# Side-chain swaps in a minibinder for an archaeal clan AA aspartic protease

The target was a clan AA aspartic protease from Archaea. Its binding site combined a largely nonpolar surface of strand and helix residues with an arginine-rich loop.

Target sequence: MGHIYVEALLGDPRRRRVRPVRLLADTGATYLSLPPDLAEELSLRVEGEVELPLADGRAVRAGMALAWLEVSGRGTVVQAAIFDVDEPLLGVMALEALGLAVDPATGELRPTRGFLARA

Starting minibinder, 84 residues: DDDDDDLRFITRETVRRRYRRMLRNNPQLAGYRNDPAFQQIVMIYRYLIRNVDDDLDDEDRRRLREILRNAEAQGRRFLARIAQ

Co-folded model of the target and the binder:
Amino acid sequence: MGHIYVEALLGDPRRRRVRPVRLLADTGATYLSLPPDLAEELSLRVEGEVELPLADGRAVRAGMALAWLEVSGRGTVVQAAIFDVDEPLLGVMALEALGLAVDPATGELRPTRGFLARA
Amino acid sequence: DDDDDDLRFITRETVRRRYRRMLRNNPQLAGYRNDPAFQQIVMIYRYLIRNVDDDLDDEDRRRLREILRNAEAQGRRFLARIAQ
């Protein structure tokens, strides 16, 4: 399975600071994961921590903040985990919040079944 | 229709009322207190309650209304998912 990069707009929840970013889709990551420098550029407010196990057996403390995330015209607010990640990651919780999934056959993002706006 | 009119003048009490209504109408949510998707929804409502106040400008009010609509959409998807 190849690497899937997703073009997104990322910002603080009120979108006072917004940047186009390229995210690596990573279904092994729970959260949208951001390096601290990017979180600082977006003025994200860290309001908690979580301990995240890494694949190599280490654990890290990640700061947690809310961020605006927009992909393919779909936007919502999600939690972001802030730690020394090599590159920004698009995790499963962010995909679910946007109503998107990675198609395992093509490696592309697709709307999930049942993702419809309700009145 | 009434929900859209309420949101024209979003207030802290409007946000609290919608949050409480979600919980009251969906008692099964008590079992998902530690679910990361539910925790995200709760954190968005808490953000809204902290940030809606009387002196917001119109743009901030619009953004907070959009955030509330996004939280409600996430809630509907979460409820649909756990019902399966």

Binder helices 4 and 5 lay across the target's T76–Q79 strand, between the P13–R16 loop and the helical residues M93, E96 and A97. All structures were computed rather than measured, as was each verdict on whether a swap helped, hurt or preserved binding. Each candidate was made from the baseline, the best design up to that point, and compared with it.

## R81W

R81W ranked about level with the starting design and was not kept. On helix 5, binder R81 had formed a salt bridge with target E96. The tryptophan instead lay against target F115, as did binder A37 and F78, while binder D35 paired with target R118. These gains may have offset the lost bridge.

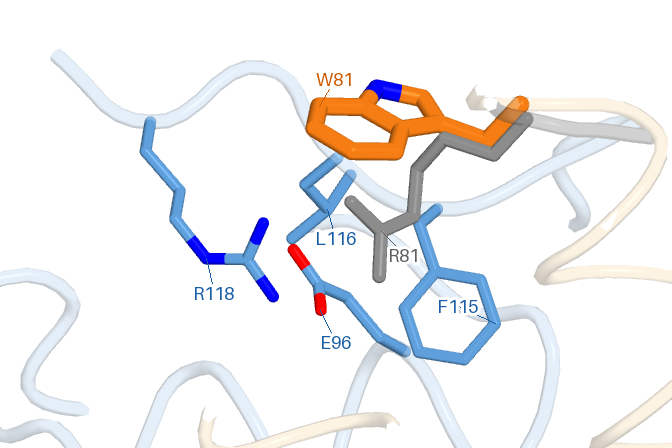
R81W is shown with target E96, F115, L116 and R118, the old side chain in gray, the new in orange and target residues in blue. Each close-up shows one of several predicted models, with close polar atoms joined by dashes; some don't hold up in repeat predictions, and the text doesn't count them.

## A37M+Q40H

A37M+Q40H came out far behind in the prediction and was dropped. On helix 4, methionine made fuller contact with target M93 than alanine had. Histidine kept glutamine's packing against target V78, Q79 and M93 but lost its hydrogen bond to the Q79 backbone, and binder N51 stopped resting against target R14. The missing bond was a plausible cause, though neither swap was tested alone.

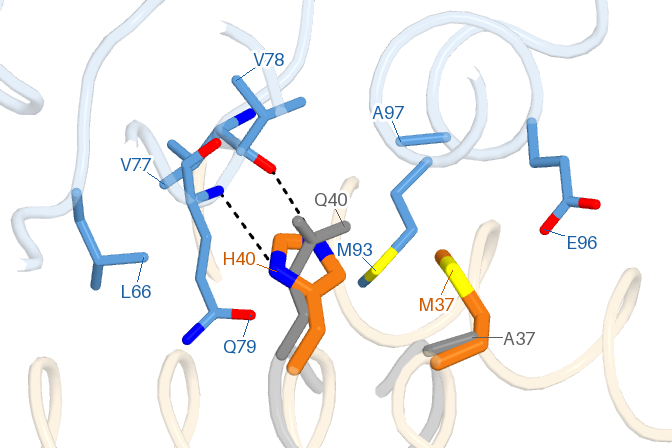
A37M+Q40H is shown with target residues including V78, Q79 and M93.

## I44V+I67V

With I44V+I67V, the modelled interaction got much weaker, so the baseline stood. Binder I44 had packed against target L66 and V77, and binder I67 against P13 and V77. Each now a carbon smaller, V44 only grazed target T76 and V77, while V67 met target W68. The binder shifted, gaining hydrogen bonds to the target backbone but losing N51's hold on target R14. The valines together probably underfilled this nonpolar patch.

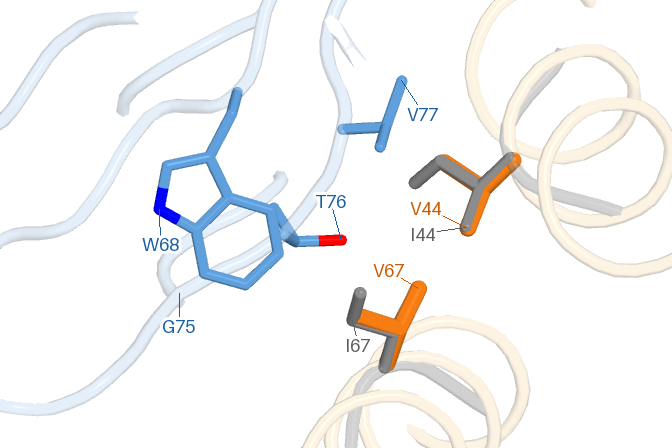
I44V+I67V is shown near target W68, T76 and V77, with the old binder overlaid on the new pose.

## D60W+L64Y

D60W+L64Y ranked worse and was discarded. On helix 5, D60 had formed salt bridges with target R14 and R16. Tryptophan merely leaned on R14, and tyrosine lost the faint contact L64 had made with it. The pose moved, and binder E66 lost its bridge to target R15. Poorer charge matching with the loop or added bulk could have been responsible.

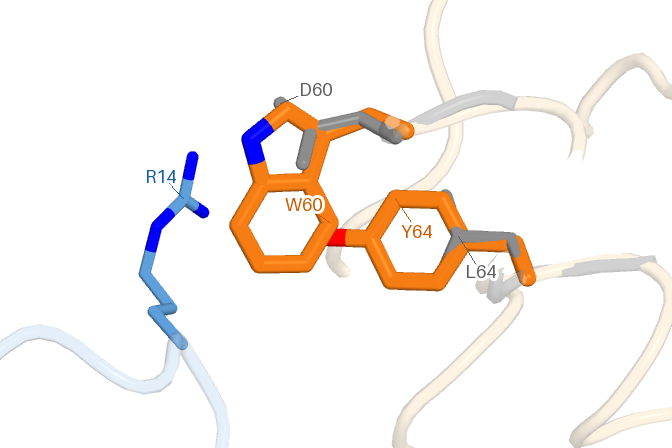
D60W+L64Y is shown beside target R14, with the old binder superimposed on the new pose.

## R77M

R77M was predicted to strengthen binding and became the baseline. The helix 5 arginine had donated a hydrogen bond to the backbone of target A97, whereas methionine packed against that alanine. A flexible nonpolar side chain probably suited this spot because it could cover the surface without pulling a charge out of water.

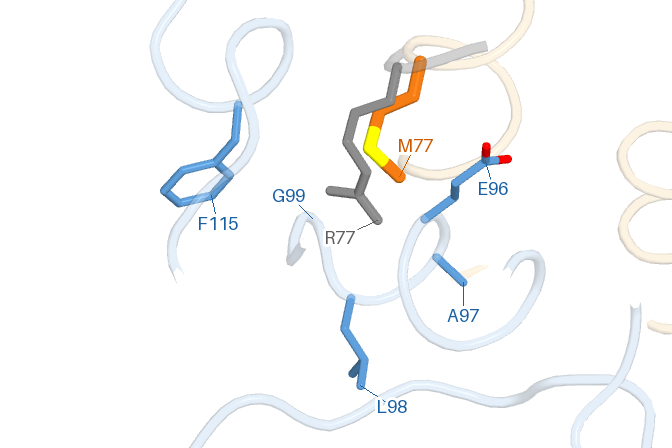
R77M is shown with target E96, A97, L98, G99 and F115.

## D60W

D60W alone ranked far worse than the new baseline and was rejected. Packing against target R14 again replaced the salt bridges to R14 and R16. Binder Y47 also lost a hydrogen bond to R14, and binder M43 left target Q79. A bulky, neutral ring appeared poorly suited to this position beside the positive loop.

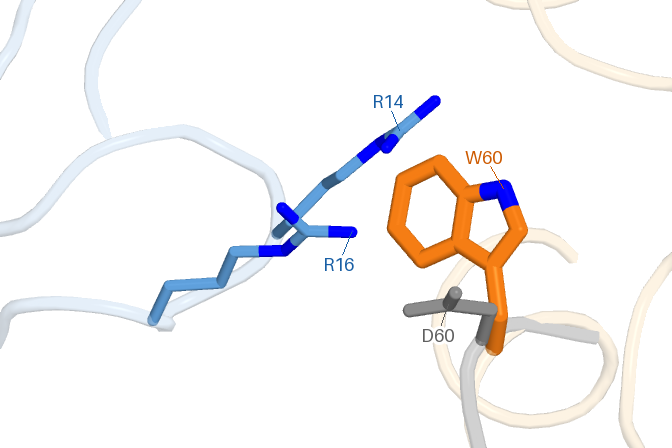
D60W is shown beside target R14 and R16.

## A37S+N70A

A37S+N70A came out ahead in the prediction, and both swaps joined R77M in the baseline. Binder S37 only brushed target M93 and E96, while A70 on helix 5 sat against target T76 as asparagine had. The bridge from binder R81 to target E96 disappeared. These contacts did not explain the gain, although alanine favors helices more than asparagine and has no amide side chain to bury.

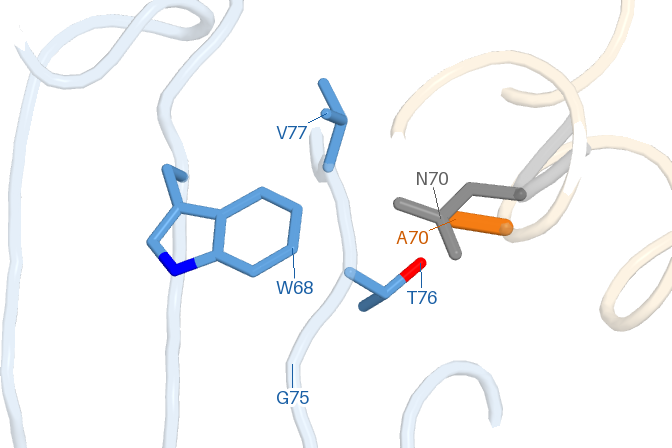
N70A is shown with target W68, G75, T76 and V77.

## R63W+Q74R

R63W+Q74R was predicted to weaken binding sharply and was not kept. On helix 5, tryptophan removed a positive charge near target R15, packed against R15 and W68, and hydrogen-bonded to the P13 backbone. Binder R74 retained glutamine's bond to the target V77 backbone but lost the one to T76. Although binder M43 gained packing, N51 and E66 let go of target R14 and R15, respectively. The polar losses may have outweighed the gains, but neither swap could be singled out.

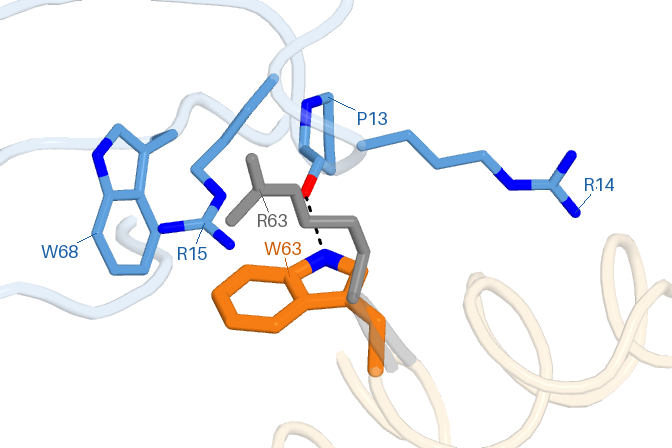
R63W is shown with target P13, R14, R15 and W68.

## D60E

D60E left the modelled interaction about as strong, and the baseline stayed. The longer acid made no lasting target contact, giving up the bridges to target R14 and R16, while binder R81 regained target E96. Lost bridges alone therefore seemed unlikely to explain the D60W penalty. Tryptophan's bulk or the removal of a nearby negative charge may have mattered.

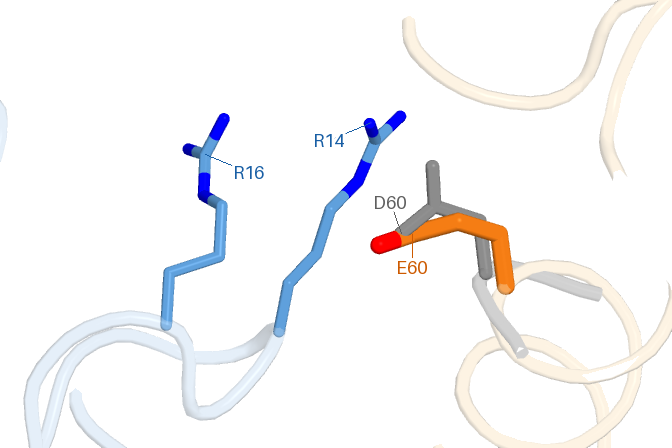
D60E is shown beside target R14 and R16.

## F38L+E66D

F38L+E66D came out roughly even in the prediction and was set aside. Position 38 on helix 4 had no persistent target contact with either side chain. The shorter acid at binder position 66 still reached target R15, suggesting that length was not critical there, though binder D60 lost its bridge to R14.

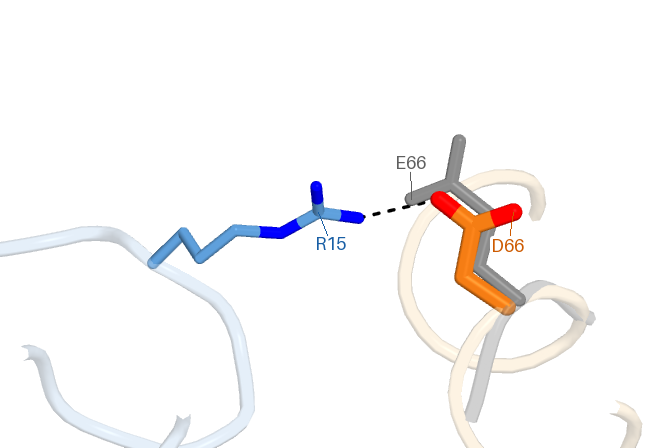
E66D is shown beside target R15.

## L68F

The ranking hardly moved with L68F, so leucine stayed. Neither side chain at this helix 5 position engaged the target consistently, which probably left the aromatic ring little to contribute.

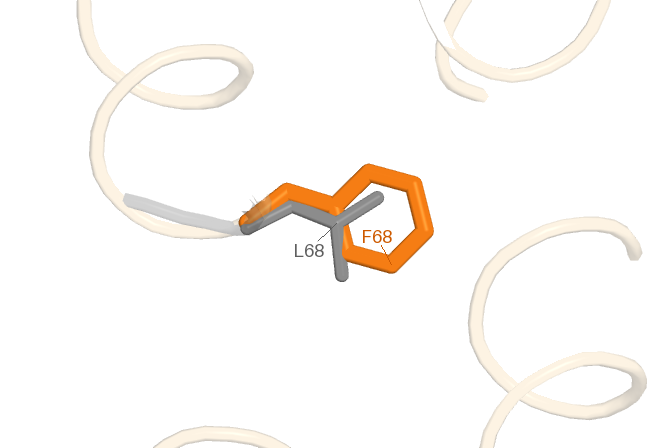
L68F is shown with no target residue near enough to draw.

## D57T+D60E

D57T+D60E ranked alongside the baseline and was not adopted. Binder loop position 57 had no regular target partner before or after. This time E60 kept the bridge to target R16, though not to R14. Binder R81 regained target E96, while M77 lost a contact it had made with target F115 in the baseline. Either acid again seemed acceptable at position 60.

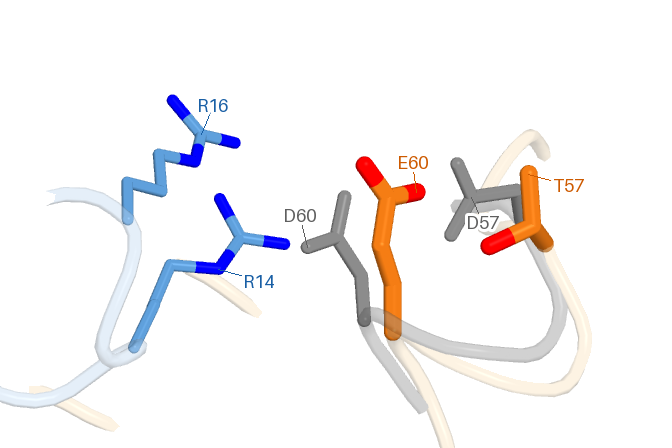
D57T+D60E is shown with target R14 and R16.

## R76I

R76I was predicted to leave binding about the same and was not retained. This helix 5 position made no stable target contact in either form. The bridge from binder R81 to target E96 returned, again without evident benefit.

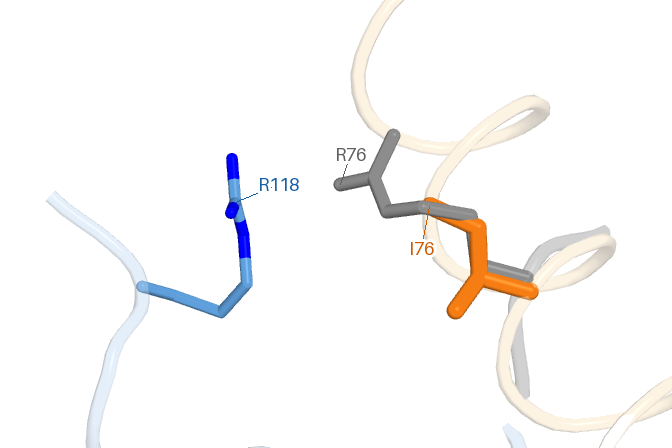
R76I is shown with target R118.

## S37A+I67V

S37A+I67V roughly tied with the baseline in the prediction and did not replace it. Binder A37 grazed target M93, and V67 preserved isoleucine's packing against target P13 and V77. Binder R63 gained a backbone hydrogen bond with target R15, while N51 lost packing against R14. The result pointed toward I44V in the earlier double-valine loss and N70A in the earlier paired gain, although neither was isolated.

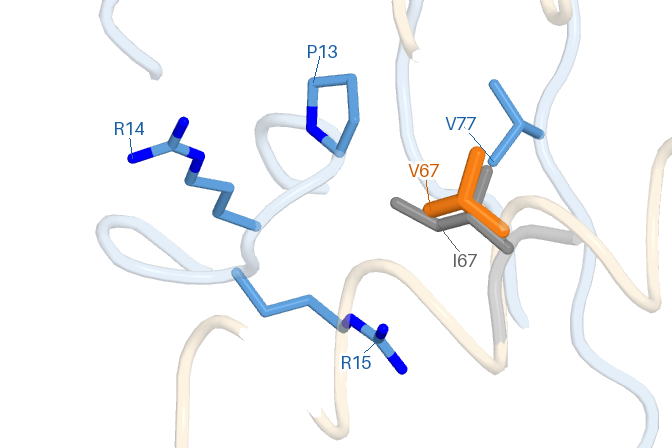
I67V is shown with target P13, R14, R15 and V77.

## A80K

A80K made little difference to the ranking, and alanine was retained. This helix 5 position had lacked a steady partner, and lysine brought a positive charge near target R118. Any repulsion was apparently small, perhaps because water screened it.

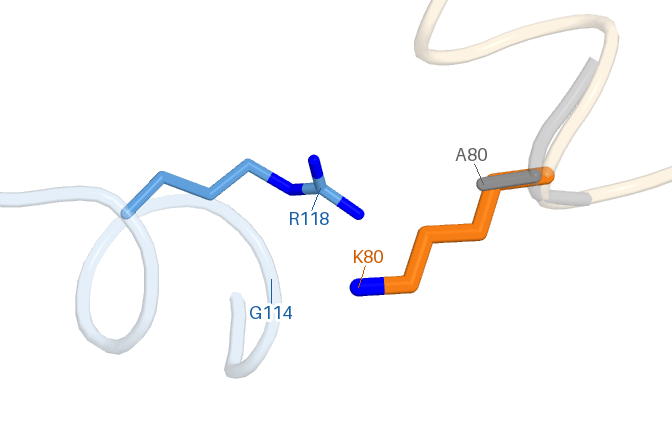
A80K is shown with target G114 and R118.

## L64F+E66D

With L64F+E66D, the modelled interaction held about steady, leaving the baseline in place. Phenylalanine lay against target R14, which leucine had only brushed. Binder D66 kept the bridge to target R15 and also met W68, but binder N51 lost its packing against R14. The added contacts brought no clear advantage.

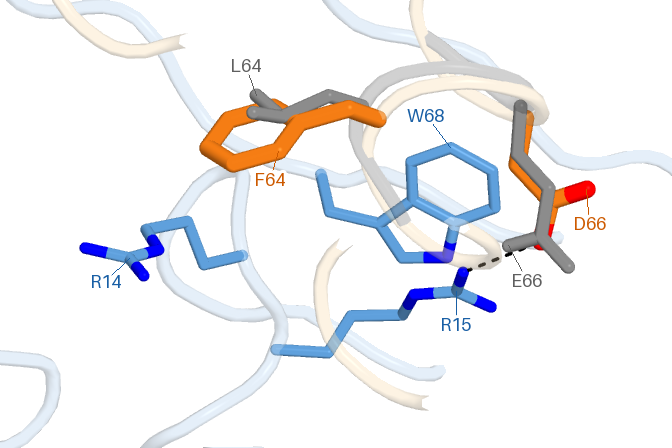
L64F+E66D is shown with target R14, R15 and W68.

## A37S+N70A+R77M

The best design overall carried A37S+N70A+R77M. It ranked better than the start, and its interface was predicted with confidence.

Final sequence: DDDDDDLRFITRETVRRRYRRMLRNNPQLAGYRNDPSFQQIVMIYRYLIRNVDDDLDDEDRRRLREILRAAEAQGRMFLARIAQ

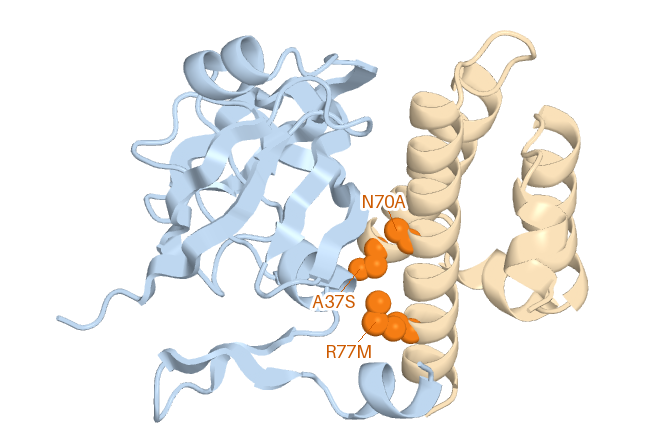
The final complex is shown with the target in pale blue, the binder in pale orange and side chains differing from the start as orange spheres.

## What the target wanted from a binder

The predictions favored a nonpolar center, with binder I44 and I67 against target V77, Y47 against P13 and L66, and P36 against M93. Methionine was preferred to arginine at position 77, beside target A97 and F115. A small alanine fitted position 70 against target T76, though its gain came together with A37S. Glutamines at binder positions 40 and 74 supplied hydrogen bonds along the target's T76–Q79 strand.

Around this center, the favored design placed acids at positions 60 and 66 facing the target's R14–R16 loop, with either aspartate or glutamate tolerated. Binder Y47 and N51 hydrogen-bonded to target R14, and R50 paired with target E47.

The predictions argued against tryptophan at position 60, shrinking I44 and I67 together, and the paired swaps that replaced Q40 or Q74. The swaps tried at peripheral binder positions 38, 57, 68, 76, 80 and 81 offered no predicted gain.